Substitutions in a minibinder against a cupin type-2 domain-containing protein

The target is a cupin type-2 domain-containing protein from unclassified Candidatus Rokubacteria.

Target sequence: MKGVDIKVMSTIELAPDMPGHQLRIRTITFEPGGKVGVHSHKDRPAFAYIREGMLTELRDGGYVKQYKPGDVLTESRDVTHSAENRGKSKLVIVGVDVIKKP

Starting minibinder sequence: DIEALLDEDFGFRTPSELVEFLAYYLTTAVAERVESGDSFDLSEIFKLVKKLQKVFKIVVRFLKDNPDMSDEERNRQIKKIIRDILNESQ

Here is the predicted structure of the unmutated complex.
């Protein structure tokens, strides 16, 4: 990840019912040109709310989609993608995901 | 709006399905607060997080206590539990 800052706002502990699992809410900020490389949500389903700026999502096969403030991106378990801020201002996302801690 | 989210095609068969609903609910609740122009701060997030933790524990216990309930009745009862907790004033 380059030009990306992540702040964990809170977590919900899901143990013991789902051992090692948490529900996590984060603020994710991309500077102009900030990027997150290709990654899979197979083990980390997530939702992303675009609070400020524009997100560009890329998937295999030439898939490119842009998201604007107010949009919610669904990152289901079948999603493998990259994301970047192609804009001139910061991009602010509120992300909620289900994680499993090592 | 909780009623619109509860009408979505979410299953509540497993704790994993429940948690995915809770993640979606949390995301949209934050979005609604920001879009309405309300002041949105960490204290409001913590209050919501506490309610969702309560939902998780009660519904998972309900699932464990009622393994043979039909899908239709289970979903109806779980939706009622979720609505009741999220509408609490505490």
């Amino acid at each position: 990840m380059k030009g990306v800052d992540i702040k964990v706002m809170s977590t919900i502990e899901l143990a013991p019912d789902m051992p090692g699992h948490q529900l996590r809410i984060r603020t994710i900020t991309f500077e102009p040109g900030g990027k997150v490389g290709v990654h899979s949500h197979k083990d980390r389903p997530a939702f992303a709310y675009i609070r400020e700026g524009m997100l560009t999502e890329l998937r295999d096969g030439g898939y490119v989609k842009q998201y604007k403030p107010g949009d919610v991106l669904t990152e289901s378990r079948d999603v493998t993608h990259s994301a970047e801020n192609r804009g001139k201002s910061k991009l602010v996302i509120v992300g909620v995901d289900v994680i499993k801690k090592p | 709006d909780i009623e619109a989210l509860l009408d979505e095609d979410f299953g509540f068969r497993t704790p994993s399905e429940l948690v995915e609903f809770l993640a979606y609910y949390l995301t949209t609740a934050v979005a609604e607060r920001v879009e309405s122009g309300d002041s949105f701060d960490l204290s409001e997030i913590f209050k919501l997080v506490k309610k969702l933790q309560k939902v998780f524990k009660i519904v998972v216990r309900f699932l464990k206590d009622n393994p043979d309930m039909s899908d239709e009745e289970r979903n109806r009862q779980i939706k009622k539990i979720i609505r009741d907790i999220l509408n609490e004033s505490q």

All structures and binding outcomes here come from computation, not from experimental measurement.

Candidate 1 introduces V30I, V34E and E35W into helix 2 of the starting binder, which serves as the reference until bettered. It is predicted to bind far more loosely. I30 keeps target V94 and adds Y49, but E34 gives up the packing of V34 on target Y49 and R51. W35 rests on R51 instead of hydrogen bonding to Y49, and binder I45 leaves target M9. The losses around Y49 may matter, although no single substitution can be blamed.

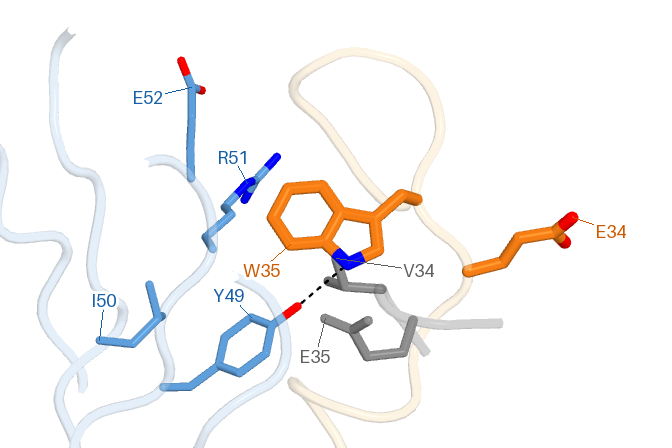
E35->W and V34->E near target Y49 and R51, with the old binder laid onto the new pose; old side chains are gray, new ones orange and target residues blue. Here and below, any dashes link polar atoms that lie close in one sampled model; the discussion ignores those that don't recur across predictions.

For candidate 2, V34->F alone, the predicted strength of binding shrinks sharply. The phenylalanine keeps target R51 but trades Y49 for V94. Hydrophobicity is evidently not enough here, and a compact side chain probably fits better against Y49.

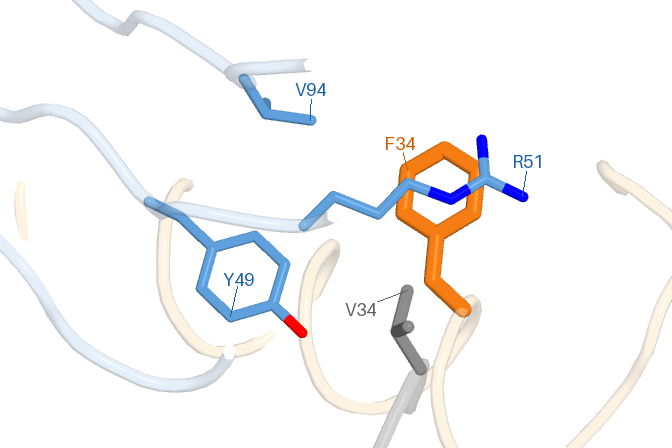
V34->F with target Y49, R51 and V94.

Candidate 3 combines A23->E and A31->V in helix 2 with F46->V in helix 3, and the prediction is that binding weakens greatly. The original residues lie against target F47, Y49 and S10, respectively. The variant has no reliable placement, so its contacts are unknown. A carboxylate pressed against the F47 ring is one possible cause.

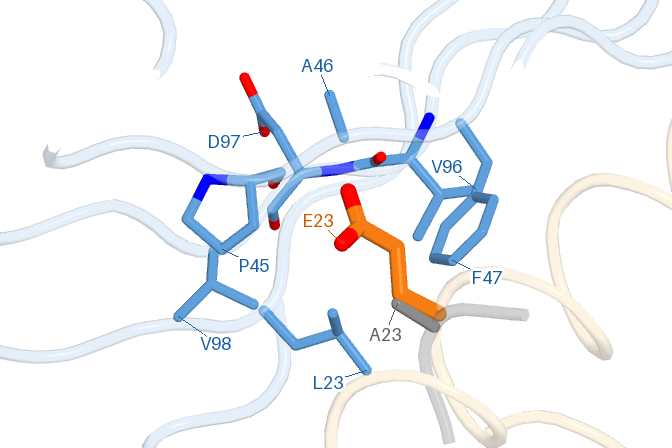
A23->E near target P45, F47 and V96, with the variant laid onto the earlier design's pose.

Candidate 4, T27->I in helix 2, is computed to be about equivalent to the reference. Threonine touches target F47, Y49 and V72, whereas isoleucine keeps the aromatic pair and exchanges V72 for V94 and V96. Binder L52 gains target I12, while binder E20 loses target P45. The nonpolar side chain suits these neighbors but brings no clear net benefit, and it is not retained.

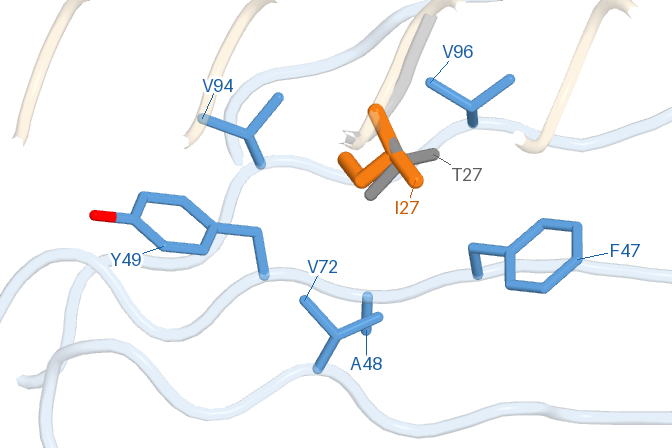
T27->I among target F47, Y49, V72, V94 and V96.

With L22->I, A31->E and V34->M in helix 2, candidate 5 is predicted to hold the target much more loosely. Binder L22 only grazes target L23, but A31 and V34 both sit against target Y49. No dependable complex emerges. Added charge and bulk beside that ring may be responsible.

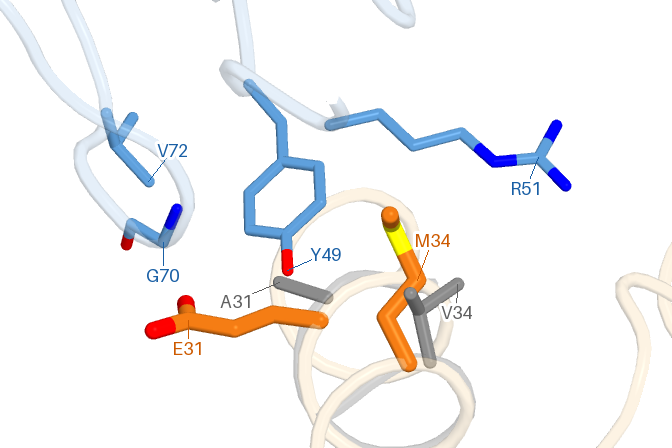
V34->M and A31->E near target Y49, R51, G70 and V72.

For candidate 6, E20->I in helix 2, the expected strength of binding grows. The glutamate packs against target P45 and forms a salt bridge with R77. Isoleucine gives up the bridge, keeps P45 and reaches F47, while binder L52 picks up target I12. Covering an aromatic ring appears to be worth more here than the ion pair, whose partners must pay to shed water. This candidate becomes the reference.

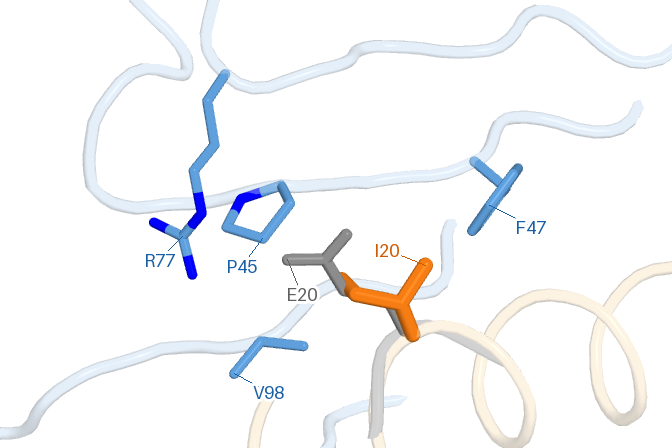
E20->I with target P45, F47, R77 and V98.

Candidate 7 carries V19->P and A23->M in helix 2 and F40->Y in the following loop; together they are predicted to weaken binding severely. In the reference, V19 nestles among target L14, M18, L23 and V98, A23 meets F47, and F40 covers M9, R51 and V94. The variant's position is uncertain. Proline could distort the helix and methionine could crowd F47, but these effects are not separated.

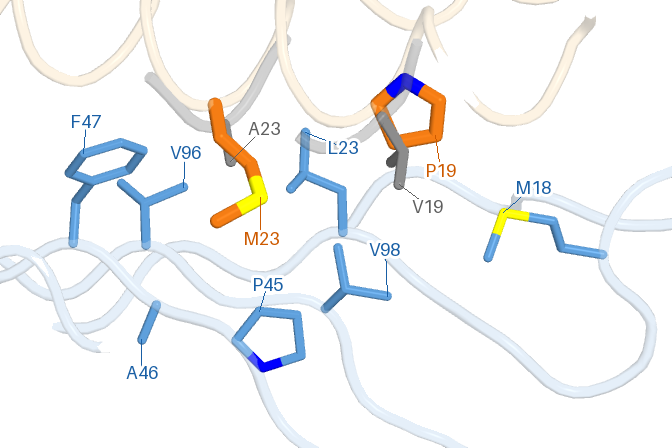
A23->M and V19->P near target M18, L23, F47 and V98.

Candidate 8, with Y24->F, F40->L and V60->P, is modelled as far worse than the reference. Binder Y24 normally rests on target F47, F40 on M9, R51 and V94, and V60 on D17. The complex cannot be modelled with confidence. Proline within helix 3 is a plausible culprit because it lacks the amide hydrogen needed for helical hydrogen bonding.

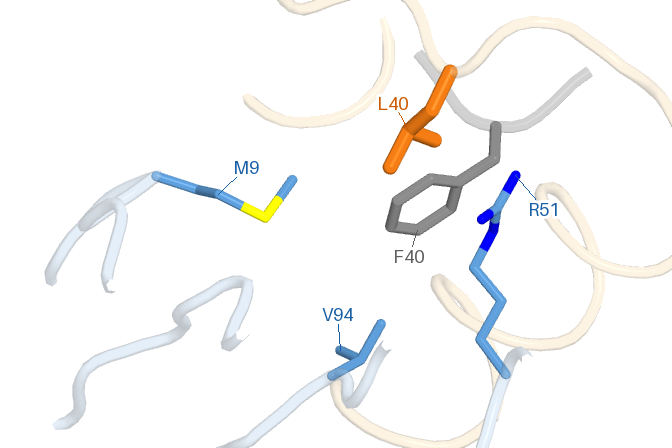
F40->L with target M9, R51 and V94.

Candidate 9, L26->F in helix 2, is expected to bind far more loosely. Leucine fits against the target strand residues I25 and V96, and phenylalanine yields no trustworthy arrangement. Since this is the only substitution, the likely explanation is that the site cannot accommodate a broad, rigid ring.

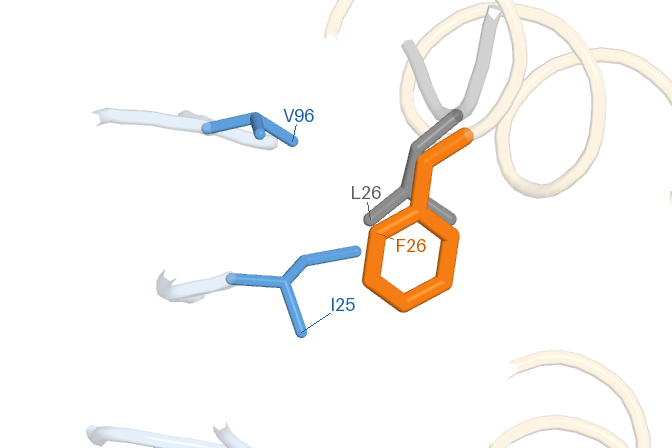
L26->F with target I25 and V96.

For candidate 10, Y24->N in helix 2, predicted binding strength falls steeply. Asparagine still touches target F47, but binder E35 loses its hydrogen bond to target Y49 and binder L52 leaves target I12. The local contact does not explain the drop. A short polar side chain may cover F47 less well or support the helix poorly.

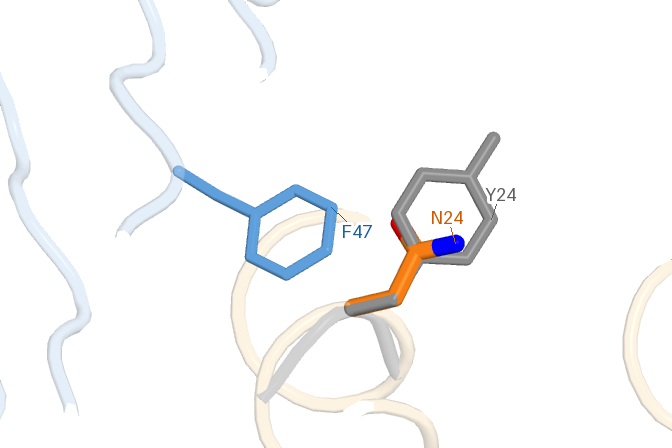
Y24->N beside target F47.

In candidate 11, P15->E at the beginning of helix 2 is predicted to weaken binding greatly. Proline lies against target M18, and the glutamate variant finds no convincing position. The substitution removes a rigid, nonpolar ring well suited to starting a helix. It may also put negative charge too close to target D17.

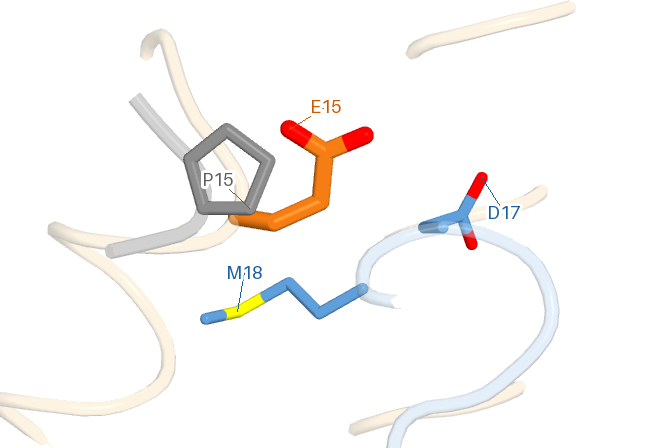
P15->E near target D17 and M18.

Candidate 12 makes V19->T, L26->M and E35->D in helix 2 and is computed to be much worse than the reference. T19 keeps target L23 and V98 but loses L14 and M18. M26 adds target I12 to I25 and V96, while the shorter D35 loses the Y49 hydrogen bond and only brushes R51. Elsewhere, binder T27 trades target V72 for Y49, V30 gains I25 and A31 gains V94, but V34 loses Y49 and L42 loses M9. The new contacts apparently fail to offset the losses.

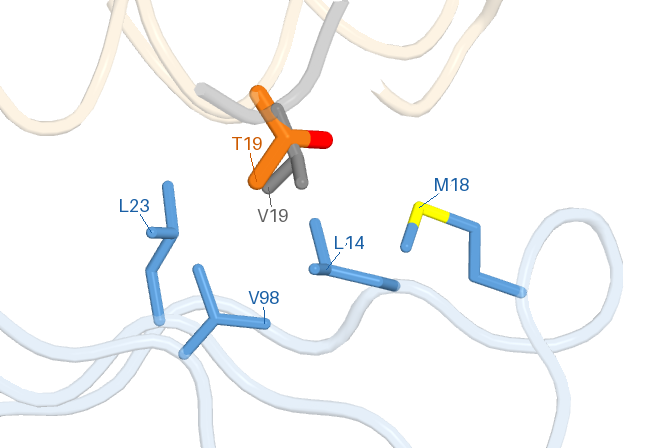
V19->T with target L14, M18, L23 and V98.

Candidate 13 brings together T27->I, F40->L and V49->L, and is predicted to bind more tightly. I27 again reaches target F47, Y49, V94 and V96, releasing V72. L40 keeps target M9 and R51 but loses V94. In helix 3, L49 extends the valine's contact with target I12 to S10, T11 and L23. Binder L26 also gains target L23, while L52 leaves I12.

Broader nonpolar packing across the target strands may explain the gain. Credit belongs to the set, since T27->I alone is roughly neutral in the starting binder and the other substitutions are not isolated. All three are carried forward with I20 as the new reference.

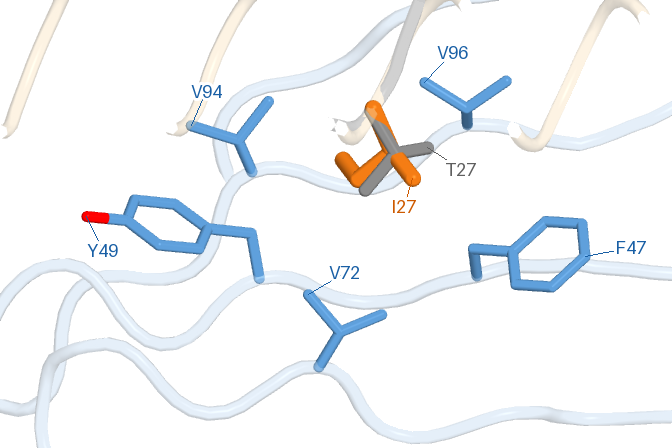
T27->I with target F47, Y49, V72, V94 and V96.

For candidate 14, Y24->K, the predicted strength of binding stays about the same. Lysine lies against target F47 as tyrosine does. Its long hydrocarbon stem can probably cover the ring while the charge stays in water, an option that asparagine lacks. The reference keeps Y24.

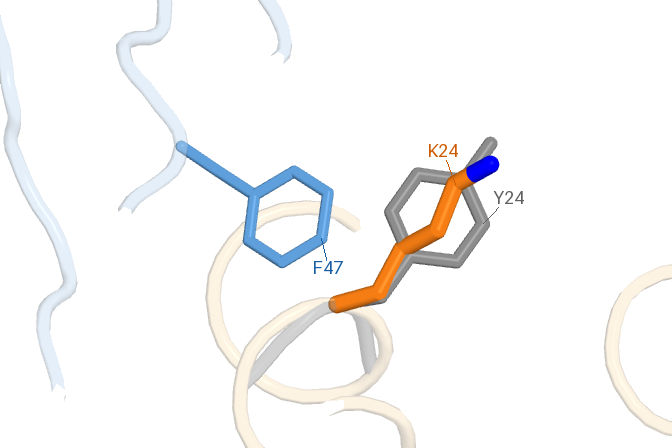
Y24->K beside target F47.

Candidate 15 contains V30->M, A31->V and L40->T, and the prediction is that binding weakens markedly. Binder V30 and A31 originally meet target V94 and Y49, and L40 meets M9 and R51. The variant has no well-defined binding mode. Larger helix residues may crowd the strands, while threonine offers less nonpolar surface in the loop.

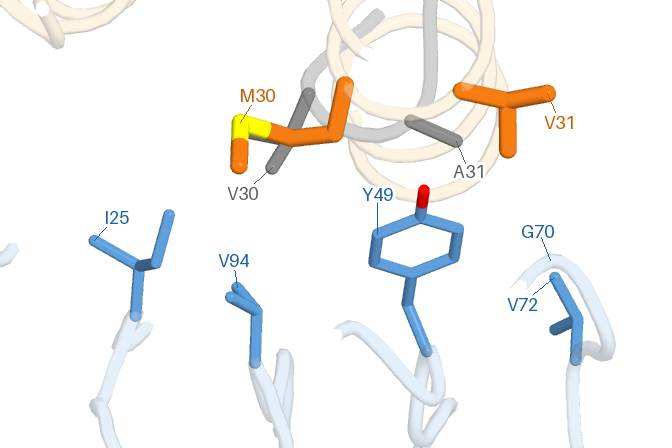
V30->M and A31->V near target I25, Y49, V72 and V94.

Candidate 16, with L22->Y, L40->V and F46->M, is modelled as far worse than the reference. Binder L22 and F46 only skim target L23 and S10, whereas L40 packs against M9 and R51. No reliable new contacts are available. Valine may be too short at position 40, or the other substitutions may disturb the binder's own packing.

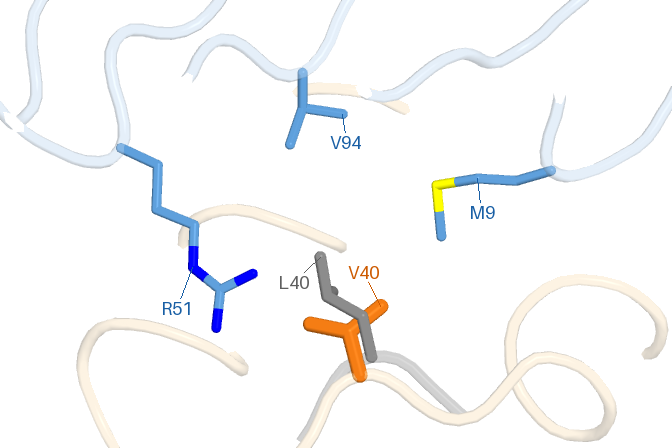
L40->V with target M9, R51 and V94.

Candidate 17 places S16->E, A31->L and E35->P in helix 2 and is expected to bind much more loosely. Binder S16 makes only glancing contact with target M18 and R77, while A31 and E35 both engage Y49. The variant cannot be placed with confidence. Proline removes the hydrogen-bonding side chain and may break the helix, and leucine may be too large beside Y49.

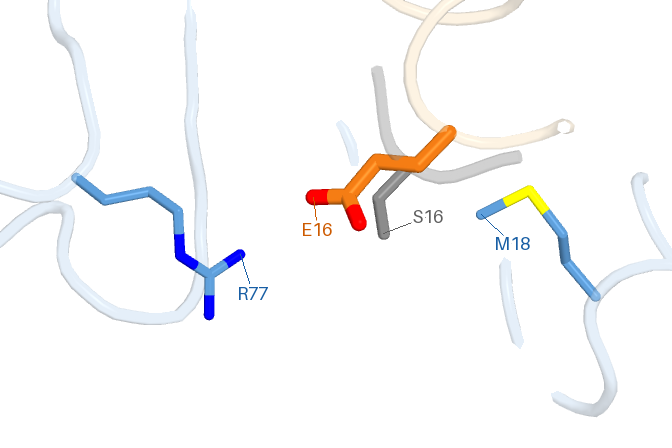
S16->E near target M18 and R77.

The best design overall is candidate 13, carrying E20->I, T27->I, F40->L and V49->L. It has a confidently modelled interface and is predicted to bind far better than the starting binder.

Final sequence: DIEALLDEDFGFRTPSELVIFLAYYLITAVAERVESGDSLDLSEIFKLLKKLQKVFKIVVRFLKDNPDMSDEERNRQIKKIIRDILNESQ

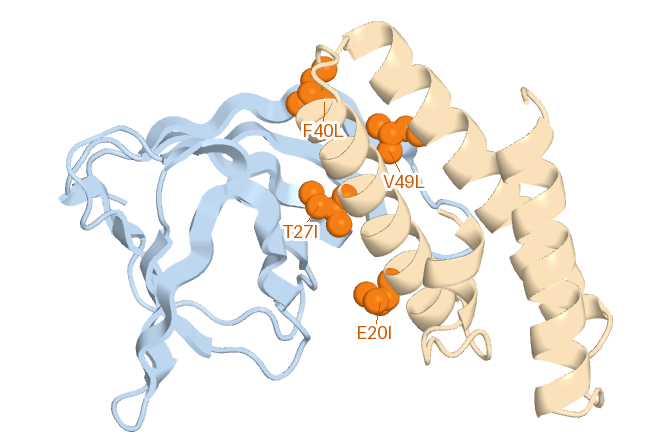
The final complex, with the target pale blue, the binder pale orange and side chains that differ from the start shown as orange spheres.

The predictions favor a largely nonpolar helix face fitted closely to the target strands. Around target F47, they favor isoleucine at binder position 20, even at the cost of the R77 salt bridge, and a side chain with ample hydrocarbon surface, tyrosine or lysine, at 24. Binder P15 and V19 cover target M18, L26 fits I25 and V96, and V30 meets V94. Target Y49 is served by compact A31 and V34 and a hydrogen bond from E35. The combination of I27, L40 and L49 is also favored, reaching from target F47 and Y49 across to M9 through I12. Binder L42, I45, Q53, F56 and V60 complete the interface along the target stretch from M9 to M18.

The clearest substitutions to avoid in these predictions are phenylalanine at binder position 26 or 34, asparagine at 24 and glutamate at 15. Enlarging A23 or A31, replacing E35 and inserting proline within a helix also accompany large predicted losses, though only in combinations, so the evidence against each is weaker.